Minibinder design against a gammaproteobacterial putative DNA-binding domain protein

The target is a putative DNA-binding domain-containing protein from unclassified Gammaproteobacteria, and the sequence used may be a single domain of it.

Target sequence: MTSLKILQNRFQKNILNNNSDIEKSILSSKNLSASEQMQIYQNSYSERIILAMMQDFPTLCDSIGESAFRSLVIDYLKEFPSTNFNLRYVGKNLGKFILQKDKSFIKFANLAKQEYAEIIQSQ

The starting design, a 66-residue minibinder: PLSPEDRERAMYFRAYLMAGEIAAADTPEERERRIREAAEELRDTGIPPELLQRLMRFIIGRVYDR

In silico complex, binder last:
Amino acid sequence: MTSLKILQNRFQKNILNNNSDIEKSILSSKNLSASEQMQIYQNSYSERIILAMMQDFPTLCDSIGESAFRSLVIDYLKEFPSTNFNLRYVGKNLGKFILQKDKSFIKFANLAKQEYAEIIQSQ
Amino acid sequence: PLSPEDRERAMYFRAYLMAGEIAAADTPEERERRIREAAEELRDTGIPPELLQRLMRFIIGRVYDR
Repeated sequence: MTSLKILQNRFQKNILNNNSDIEKSILSSKNLSASEQMQIYQNSYSERIILAMMQDFPTLCDSIGESAFRSLVIDYLKEFPSTNFNLRYVGKNLGKFILQKDKSFIKFANLAKQEYAEIIQSQ
Repeated sequence: PLSPEDRERAMYFRAYLMAGEIAAADTPEERERRIREAAEELRDTGIPPELLQRLMRFIIGRVYDR
């Protein structure tokens, strides 16, 4: 069930009883708490890195699918956080990360190393 | 460009990552939902039913043997 469906159900219930739940949802979307603002910022930053790495590792992404690749990048950034606005090097340790998780994935670890090398050589 | 054998290996790598996301679920209800979603995603790739069964057994094993 999406957040839109949840809001629709609460809107219908609140019209029958009162407006309090729908009003809170509207106010929350306009006046986000500091925690909610930080969550939105962190999600946007992660999405930029995911998109950049999808462009940098197209064969790996195609091999495992976009959903799995997104999960891989999220886990990777927990171990190798980017501290540099220059995203050229963000994928440097992706091959190492894949191999650390399971040695049976060595072909995909090597593919990641190969695709990273292509990025570095292209600039 | 993957061989058939390397495609199966890629499916196991995908399943490994799915198992990690399933295990990270905050509640048992969310975990069960993610298991069903993973099965649907894998089925939609068009793999043989026998491979789907092996992948789901692999996922369940990793989720609950940790």

The site is mostly helical. It includes the target's hydrophobic Ile64, Ala68, Leu72, Ile98, Phe105 and Phe108, several serines, and the charged Asp75, Lys78, Lys101, Asp102 and Lys107. The binder meets it mainly with its first helix. All structures and binding outcomes here are computed, not measured. Every mutation is in the binder and is made on the running best, initially the starting design.

Design 1. Arg9Gln/Tyr16Phe changes two residues in the first helix. Arg9 lies against target Phe108, near the like charge of Lys107, and Tyr16 rests on target Lys101 and Phe105. With these mutations, the running best is predicted to be outperformed as a binder. Gln9 keeps Phe108 and hydrogen-bonds to the backbone of target Ser104, Phe16 adds target Asp102, and binder Arg14 gains target Ile64. Trading a repulsion for a hydrogen bond plausibly helps, though neither mutation is tested alone. Both are carried forward.

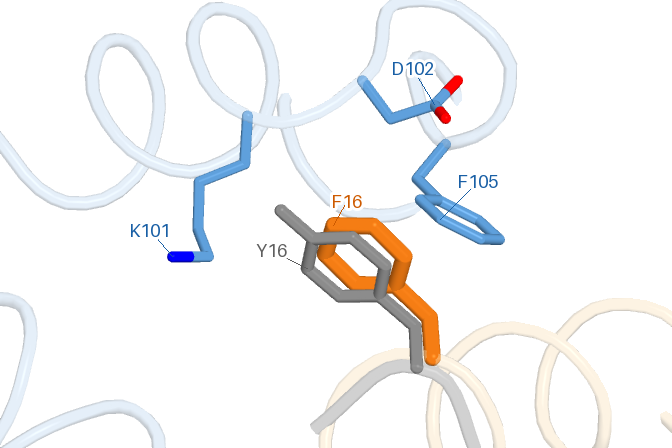
Tyr16Phe beside target Lys101, Asp102 and Phe105, with the old side chain in gray, the new one in orange and target residues in blue. The close-ups each come from a single predicted structure, whose polar contacts are dashed; a bond that most other predictions lack is treated as absent in the text.

Design 2. Asp44Gly replaces a second-helix residue that has no steady contact with the target. The predicted outcome is binding on par with the running best. Gly44 makes no steady contact either, which probably explains the indifference. The mutation is not kept.

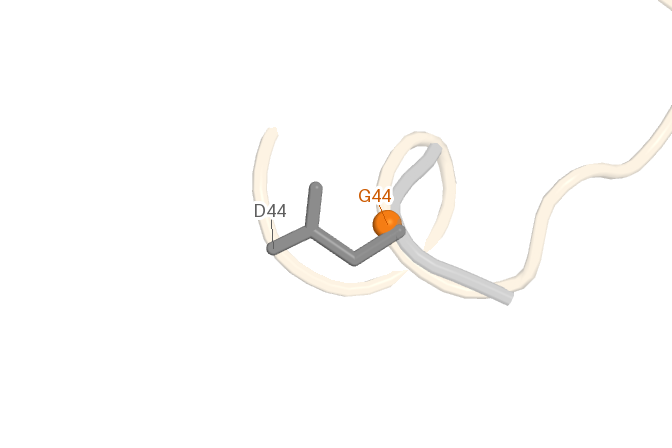
Asp44Gly, with no target residue close enough to draw.

Design 3. Ala10Phe enlarges a first-helix residue that sits against target Ser63 and Phe108. Put simply, the binder is predicted to stick much less tightly. No reliable bound structure emerges. The likely reason is that a space suited to a methyl group cannot take an aromatic ring. Ala10 stays.

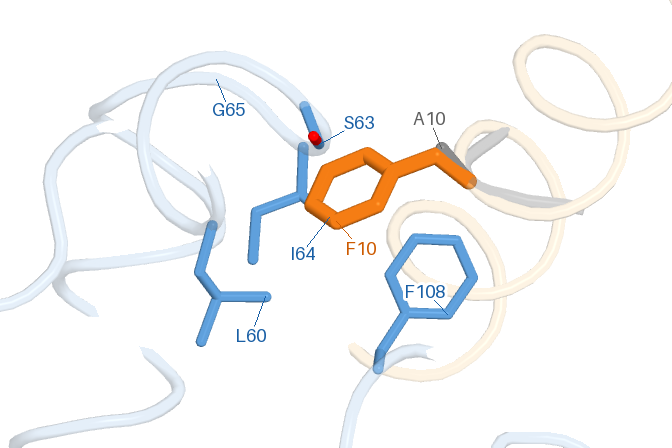
Ala10Phe laid onto the earlier design's pose, near target Leu60, Ser63, Ile64, Gly65 and Phe108.

Design 4. Ala10Arg puts a long, charged side chain in the same spot by target Ser63 and Phe108. If it is made, the running best is expected to remain by far the better binder. Again the complex cannot be modelled with confidence. Phenylalanine and arginine share little except bulk, so size is the probable problem, and Ala10 is retained.

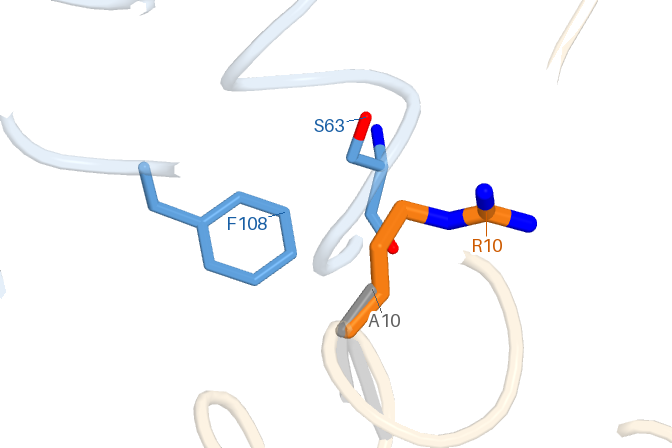
Ala10Arg laid onto the earlier design's pose, near target Ser63 and Phe108.

Design 5. Leu2Gln/Phe13Tyr/Glu41Leu touches the N-terminal loop and both of the first two helices. Leu2 and Glu41 only graze target Ser63 and Ser67 respectively, while Phe13 nestles among target Ile64, Leu72, Ile98, Phe105 and Phe108. The prediction is a far looser binder than the running best, with no trustworthy pose. Forcing a hydroxyl into the hydrophobic pocket is a plausible cause, but the other mutations may contribute. None is kept.

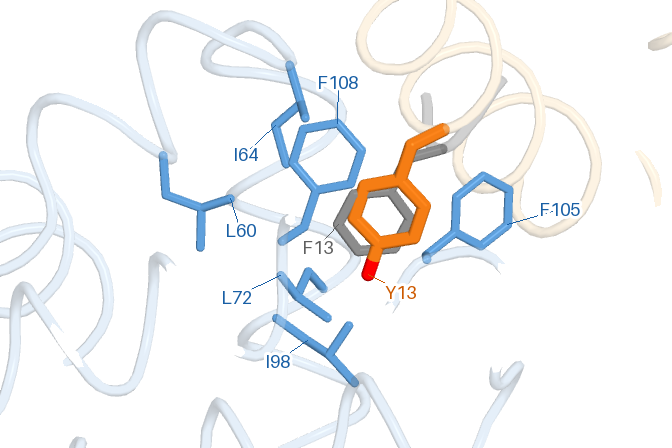
Phe13Tyr among target Leu60, Ile64, Leu72, Ile98, Phe105 and Phe108.

Design 6. Tyr12Phe/Phe13Val alters neighbors in the first helix. Tyr12 brushes target Phe105, and Phe13 occupies the hydrophobic pocket. In short, the pair is predicted to make the binder stick less tightly. Its placement on the target is uncertain. Valine is hydrophobic but probably too short to fill the pocket, although its effect is not separated from that of Tyr12Phe. Both are dropped.

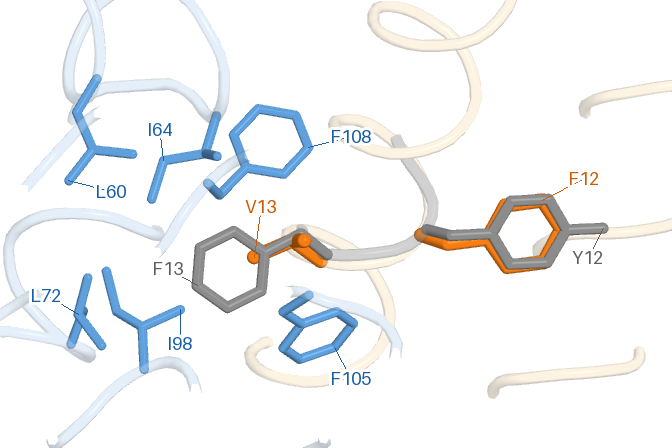
Phe13Val and Tyr12Phe, with target Leu60, Ile64, Leu72, Ile98, Phe105 and Phe108.

Design 7. Ala24Lys lengthens a first-helix residue that has no steady target contact. With it, the running best is predicted to be outperformed by a wide margin. Lys24 forms a salt bridge with target Asp75, while also coming near the like charge of target Lys78. The bridge evidently outweighs that repulsion, perhaps partly because it offsets binder Glu21, another negative charge near Asp75. Lys24 is carried forward.

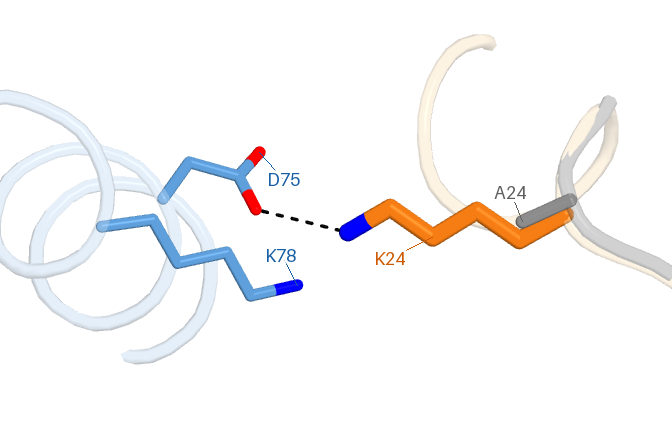
Ala24Lys beside target Asp75 and Lys78.

Design 8. Asp44Gly is tried again, now alongside Lys24, and Asp44 still has no lasting contact with the target. The computed outcome is a binder about level with the running best. Gly44 also stays off the interface, so this side chain seems to matter little. The running best is unchanged.

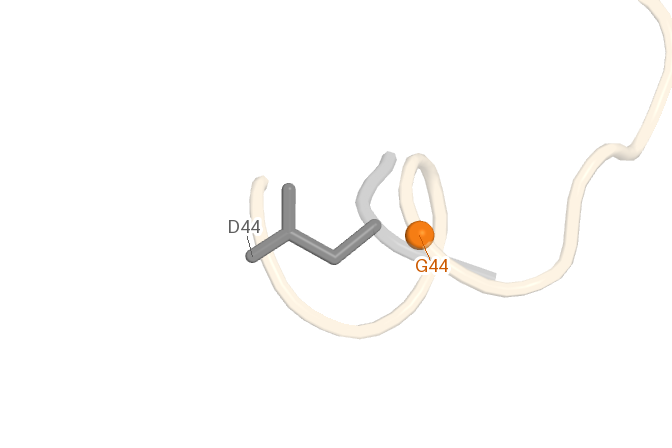
Asp44Gly, with no target residue within drawing range.

Design 9. Phe16Tyr/Lys24Arg/Glu41Lys combines three mutations. Phe16 contacts target Lys101, Asp102 and Phe105, Lys24 pairs with target Asp75, and Glu41 skims target Ser67. Put simply, the binder is predicted to hold on far less tightly. Arg24 keeps the salt bridge and Lys41 still skims Ser67, but Tyr16 loses Asp102. Elsewhere, binder Ala10 loses target Ser63, and binder Arg14 loses both its packing and its backbone hydrogen bond with target Ile64. The helix may be seated differently, though no single mutation can be blamed. All are discarded.

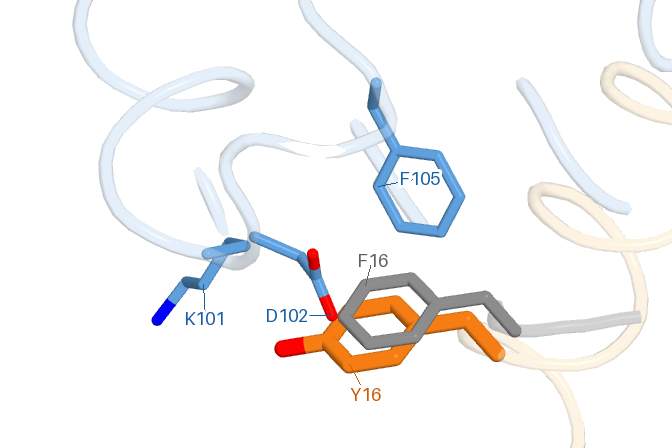
Phe16Tyr beside target Lys101, Asp102 and Phe105.

Design 10. Gln9Trp/Arg14Val/Glu41His replaces three polar residues. Gln9 and Arg14 hydrogen-bond to the backbone of target Ser104 and Ile64 respectively, and Glu41 lightly touches target Ser67. If these go ahead, the running best is expected to stay much the stronger binder. Trp9 lies against target Ser104, Phe105 and Phe108, and Val14 against target Ile64 and Ala68, but both hydrogen bonds are gone. His41 has no steady contact, and binder Ala10 and Glu21 lose target Ser63 and Ser71. The new packing apparently cannot make up for these losses, and the set is dropped.

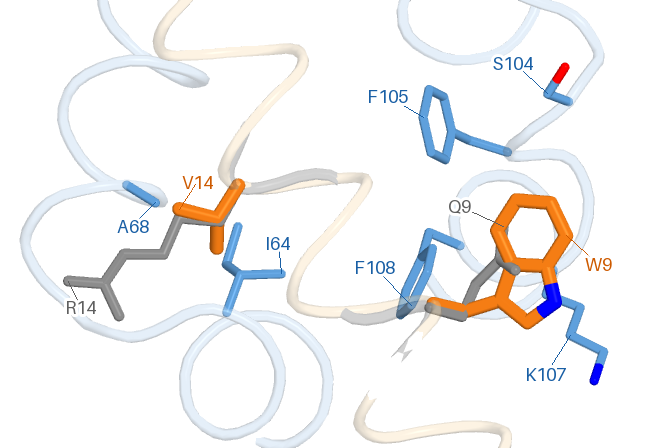
Gln9Trp and Arg14Val, with the old binder laid onto the new pose, near target Ile64, Ala68, Ser104, Phe105, Lys107 and Phe108.

Design 11. Pro1Ser/Ser3Pro/Asp44Gly changes two N-terminal loop residues and one in the second helix, none in steady contact with the target. The predicted outcome is a tighter binder than the running best. The new residues make no steady contacts either, so contacts do not explain the gain. Asp44Gly was neutral alone, which hints at the loop, where moving the proline might change how the chain enters the helix. All three are carried forward.

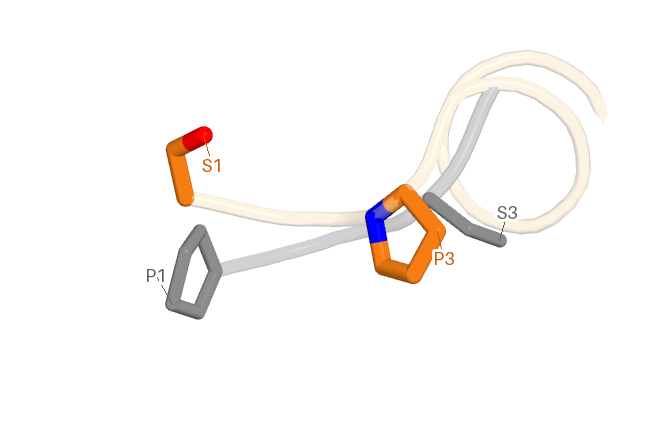
Pro1Ser and Ser3Pro, with no target residue close enough to draw.

Design 12. Lys24Glu reverses the charge of a residue that bridges to target Asp75 and lies near target Lys78. Simply put, the binder is predicted to stick much less tightly. Glu24 bridges to Lys78 instead and faces the like charge of Asp75, while binder Phe13 picks up target Leu72. The two salt bridges are apparently not interchangeable, perhaps because Glu24 crowds more negative charge around Asp75 and binder Glu21. Lys24 stays.

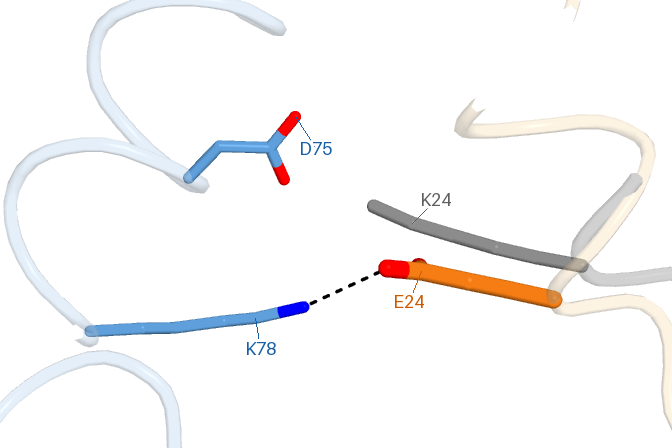
Lys24Glu beside target Asp75 and Lys78.

Design 13. Gln9Pro/Tyr12Phe/Leu17Met falls entirely in the first helix. Gln9 hydrogen-bonds to target Ser104, Tyr12 grazes target Phe105, and Leu17 rests on target Ala68 and Leu72. With these mutations, the running best is predicted to remain the better binder. Met17 additionally reaches target Ser71 and Lys101, binder Glu21 hydrogen-bonds to Ser71, and binder Phe13 gains Leu72. However, Pro9 keeps only target Phe108, Phe12 has no steady contact, and binder Phe16 loses target Asp102. A proline that removes a hydrogen bond and may strain the helix is a reasonable suspect, but is not isolated. None is kept.

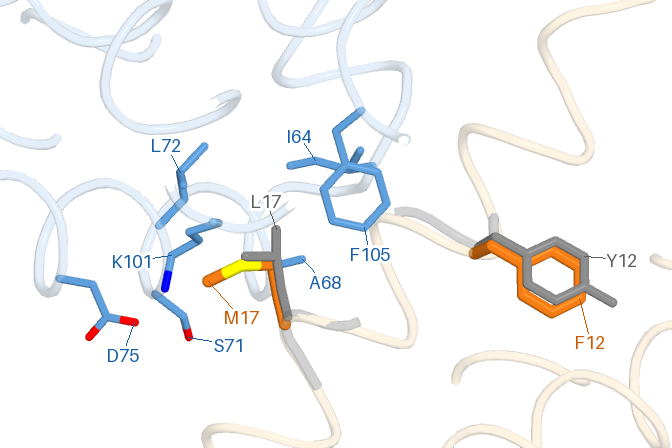
Leu17Met and Tyr12Phe, with target Ile64, Ala68, Ser71, Leu72, Asp75, Lys101 and Phe105.

Design 14. Phe13Asn puts a small amide in place of the ring held among target Ile64, Ile98, Phe105 and Phe108. The modelled outcome is a far looser binder than the running best, without a dependable pose. Asparagine probably leaves the pocket both underfilled and too polar. Together with the tyrosine and valine designs, this suggests a need for a large, fully nonpolar side chain. Phe13 stays.

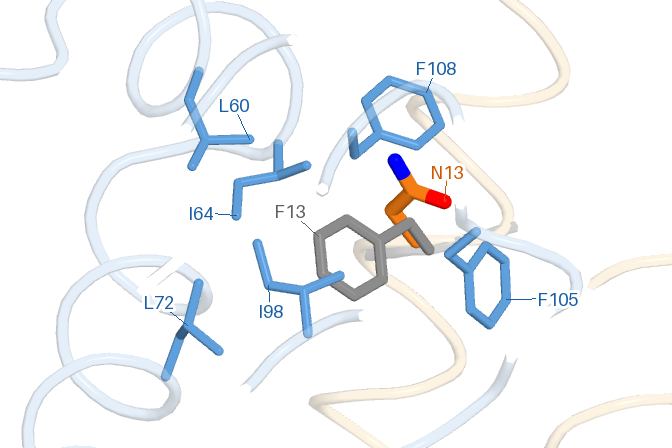
Phe13Asn laid onto the earlier design's pose, among target Leu60, Ile64, Leu72, Ile98, Phe105 and Phe108.

Design 15. Arg14Glu reverses the charge of a first-helix residue that leans on target Ile64 and hydrogen-bonds to its backbone. Put simply, the binder is predicted to grip far less tightly. Glu14 touches target Ile64 and Ala68, and binder Leu2 gains target Ser63, but the hydrogen bond is lost. Arginine can donate to a backbone carbonyl and glutamate cannot, which is the likely explanation. Arg14 is retained.

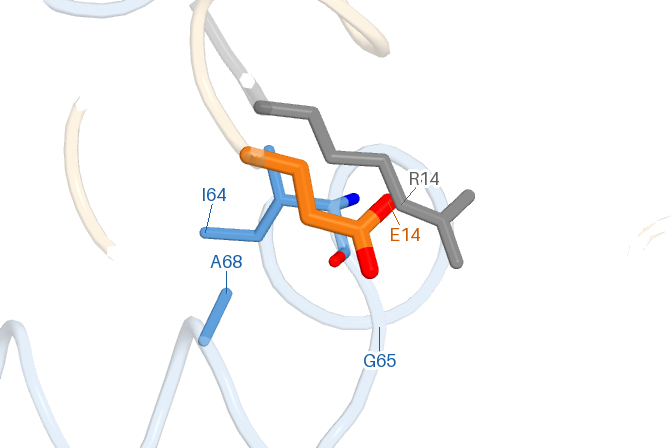
Arg14Glu beside target Ile64, Gly65 and Ala68.

Design 16. Leu2Thr/Glu21Ala shortens two side chains. Leu2 now lies against target Phe108, while Glu21 touches target Ser71 near the like charge of Asp75. If both are made, the running best is expected to be the better binder by a long way. Thr2 has no steady contact, and Ala21 scarcely reaches Ser71. The lost packing seems to cost more than any relief of repulsion gains, though each mutation's share is unknown. Neither is kept.

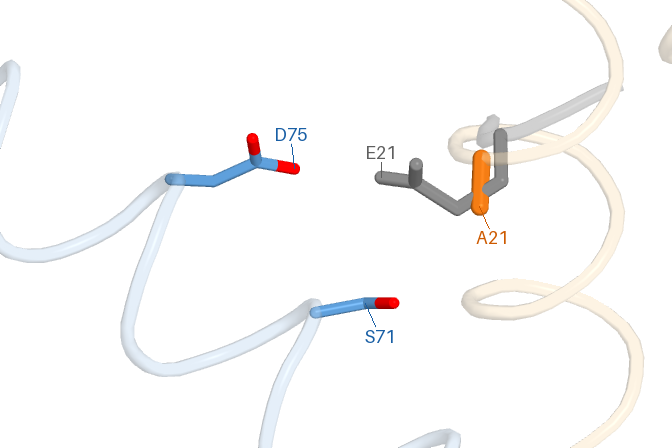
Glu21Ala beside target Ser71 and Asp75.

Design 17. Leu2Ile swaps the loop residue that rests on target Phe108 for its isomer. The predicted outcome is a tighter binder than the running best. Ile2 lies against target Ser63 instead. Its branching near the backbone may suit the loop better, but the exchange of contacts does not itself explain the gain. Ile2 is carried forward.

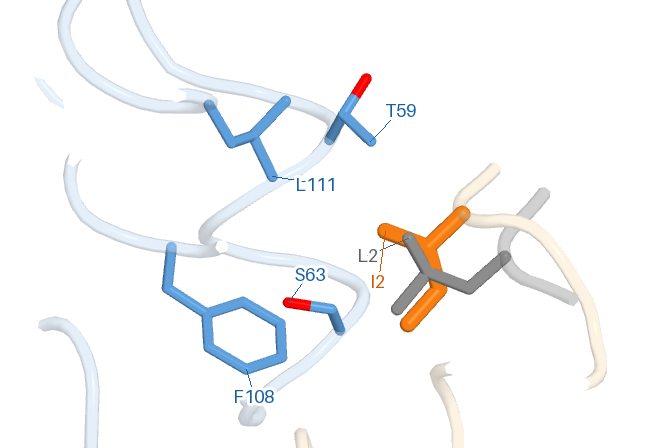
Leu2Ile near target Thr59, Ser63, Phe108 and Leu111.

Design 18. Leu17Gly removes the side chain that covers target Ala68 and Leu72. In plain terms, the binder is predicted to stick much less tightly. No convincing complex is obtained. Glycine gives up the hydrophobic contact and tends to destabilize helices, and either could be responsible. Leu17 stays.

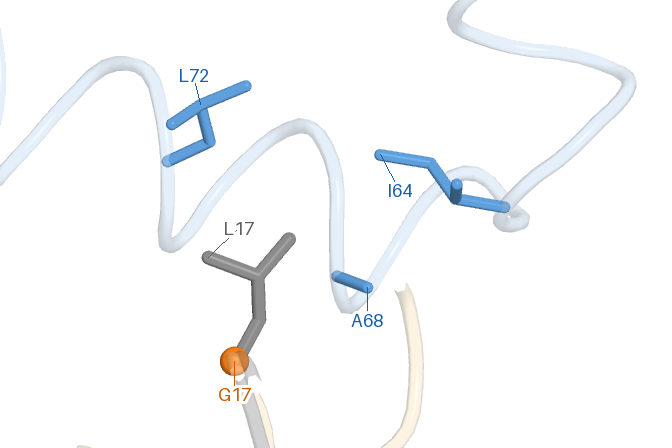
Leu17Gly laid onto the earlier design's pose, near target Ile64, Ala68 and Leu72.

Design 19. Arg14Tyr puts an aromatic ring in place of the arginine that contacts target Ile64 and bonds to its backbone. With this mutation, the running best is predicted to remain far the better binder. The variant has no well-defined pose. A rigid ring probably cannot reproduce arginine's hydrogen bond, which the valine and glutamate designs also lack. Arg14 is kept.

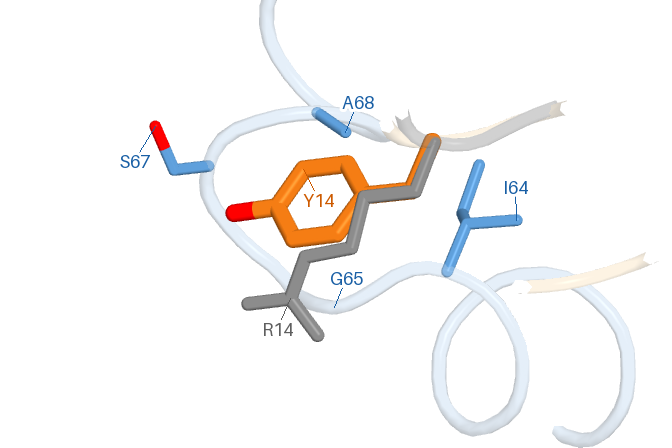
Arg14Tyr laid onto the earlier design's pose, near target Ile64, Gly65, Ser67 and Ala68.

The overall best is design 17, which differs from the start by Pro1Ser/Leu2Ile/Ser3Pro/Arg9Gln/Tyr16Phe/Ala24Lys/Asp44Gly. It is predicted to bind far better than the starting design, and its interface is modelled with confidence.

Final sequence: SIPPEDREQAMYFRAFLMAGEIAKADTPEERERRIREAAEELRGTGIPPELLQRLMRFIIGRVYDR

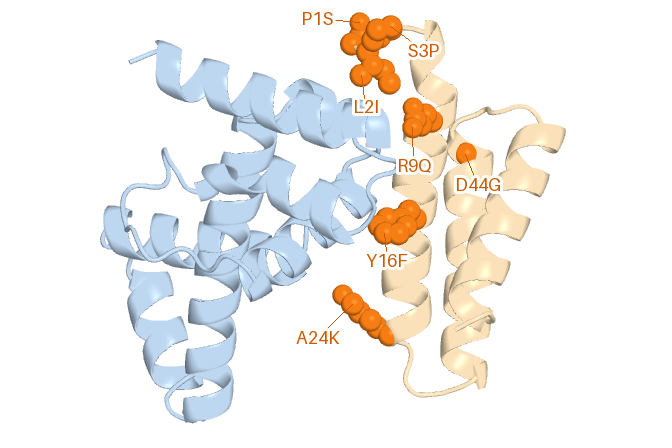
The whole final complex, with the target in pale blue, the binder in pale orange and the side chains that differ from the start as orange spheres.

For this target, the predictions favor a helix with a closely fitted hydrophobic center. On the binder, that means phenylalanine at 13 for the pocket of target Ile64, Ile98, Phe105 and Phe108, a small residue such as alanine at 10, and leucine at 17 over target Ala68 and Leu72. Around this center, they favor arginine at 14 for the backbone of target Ile64, lysine at 24 for target Asp75, and isoleucine at 2 against target Ser63.

Binder Gln9, bonding to target Ser104, and binder Phe16, against target Lys101, Asp102 and Phe105, are favored as a pair. Binder Asp6 bridges to target Lys107 but is never varied, and binder Glu21 on target Ser71 is changed only in combination. Position 44 appears indifferent between aspartate and glycine. The predictions argue against bulk at 10, a smaller or more polar residue at 13, glycine at 17, negative charge at 24, and giving up the backbone hydrogen bond at 14.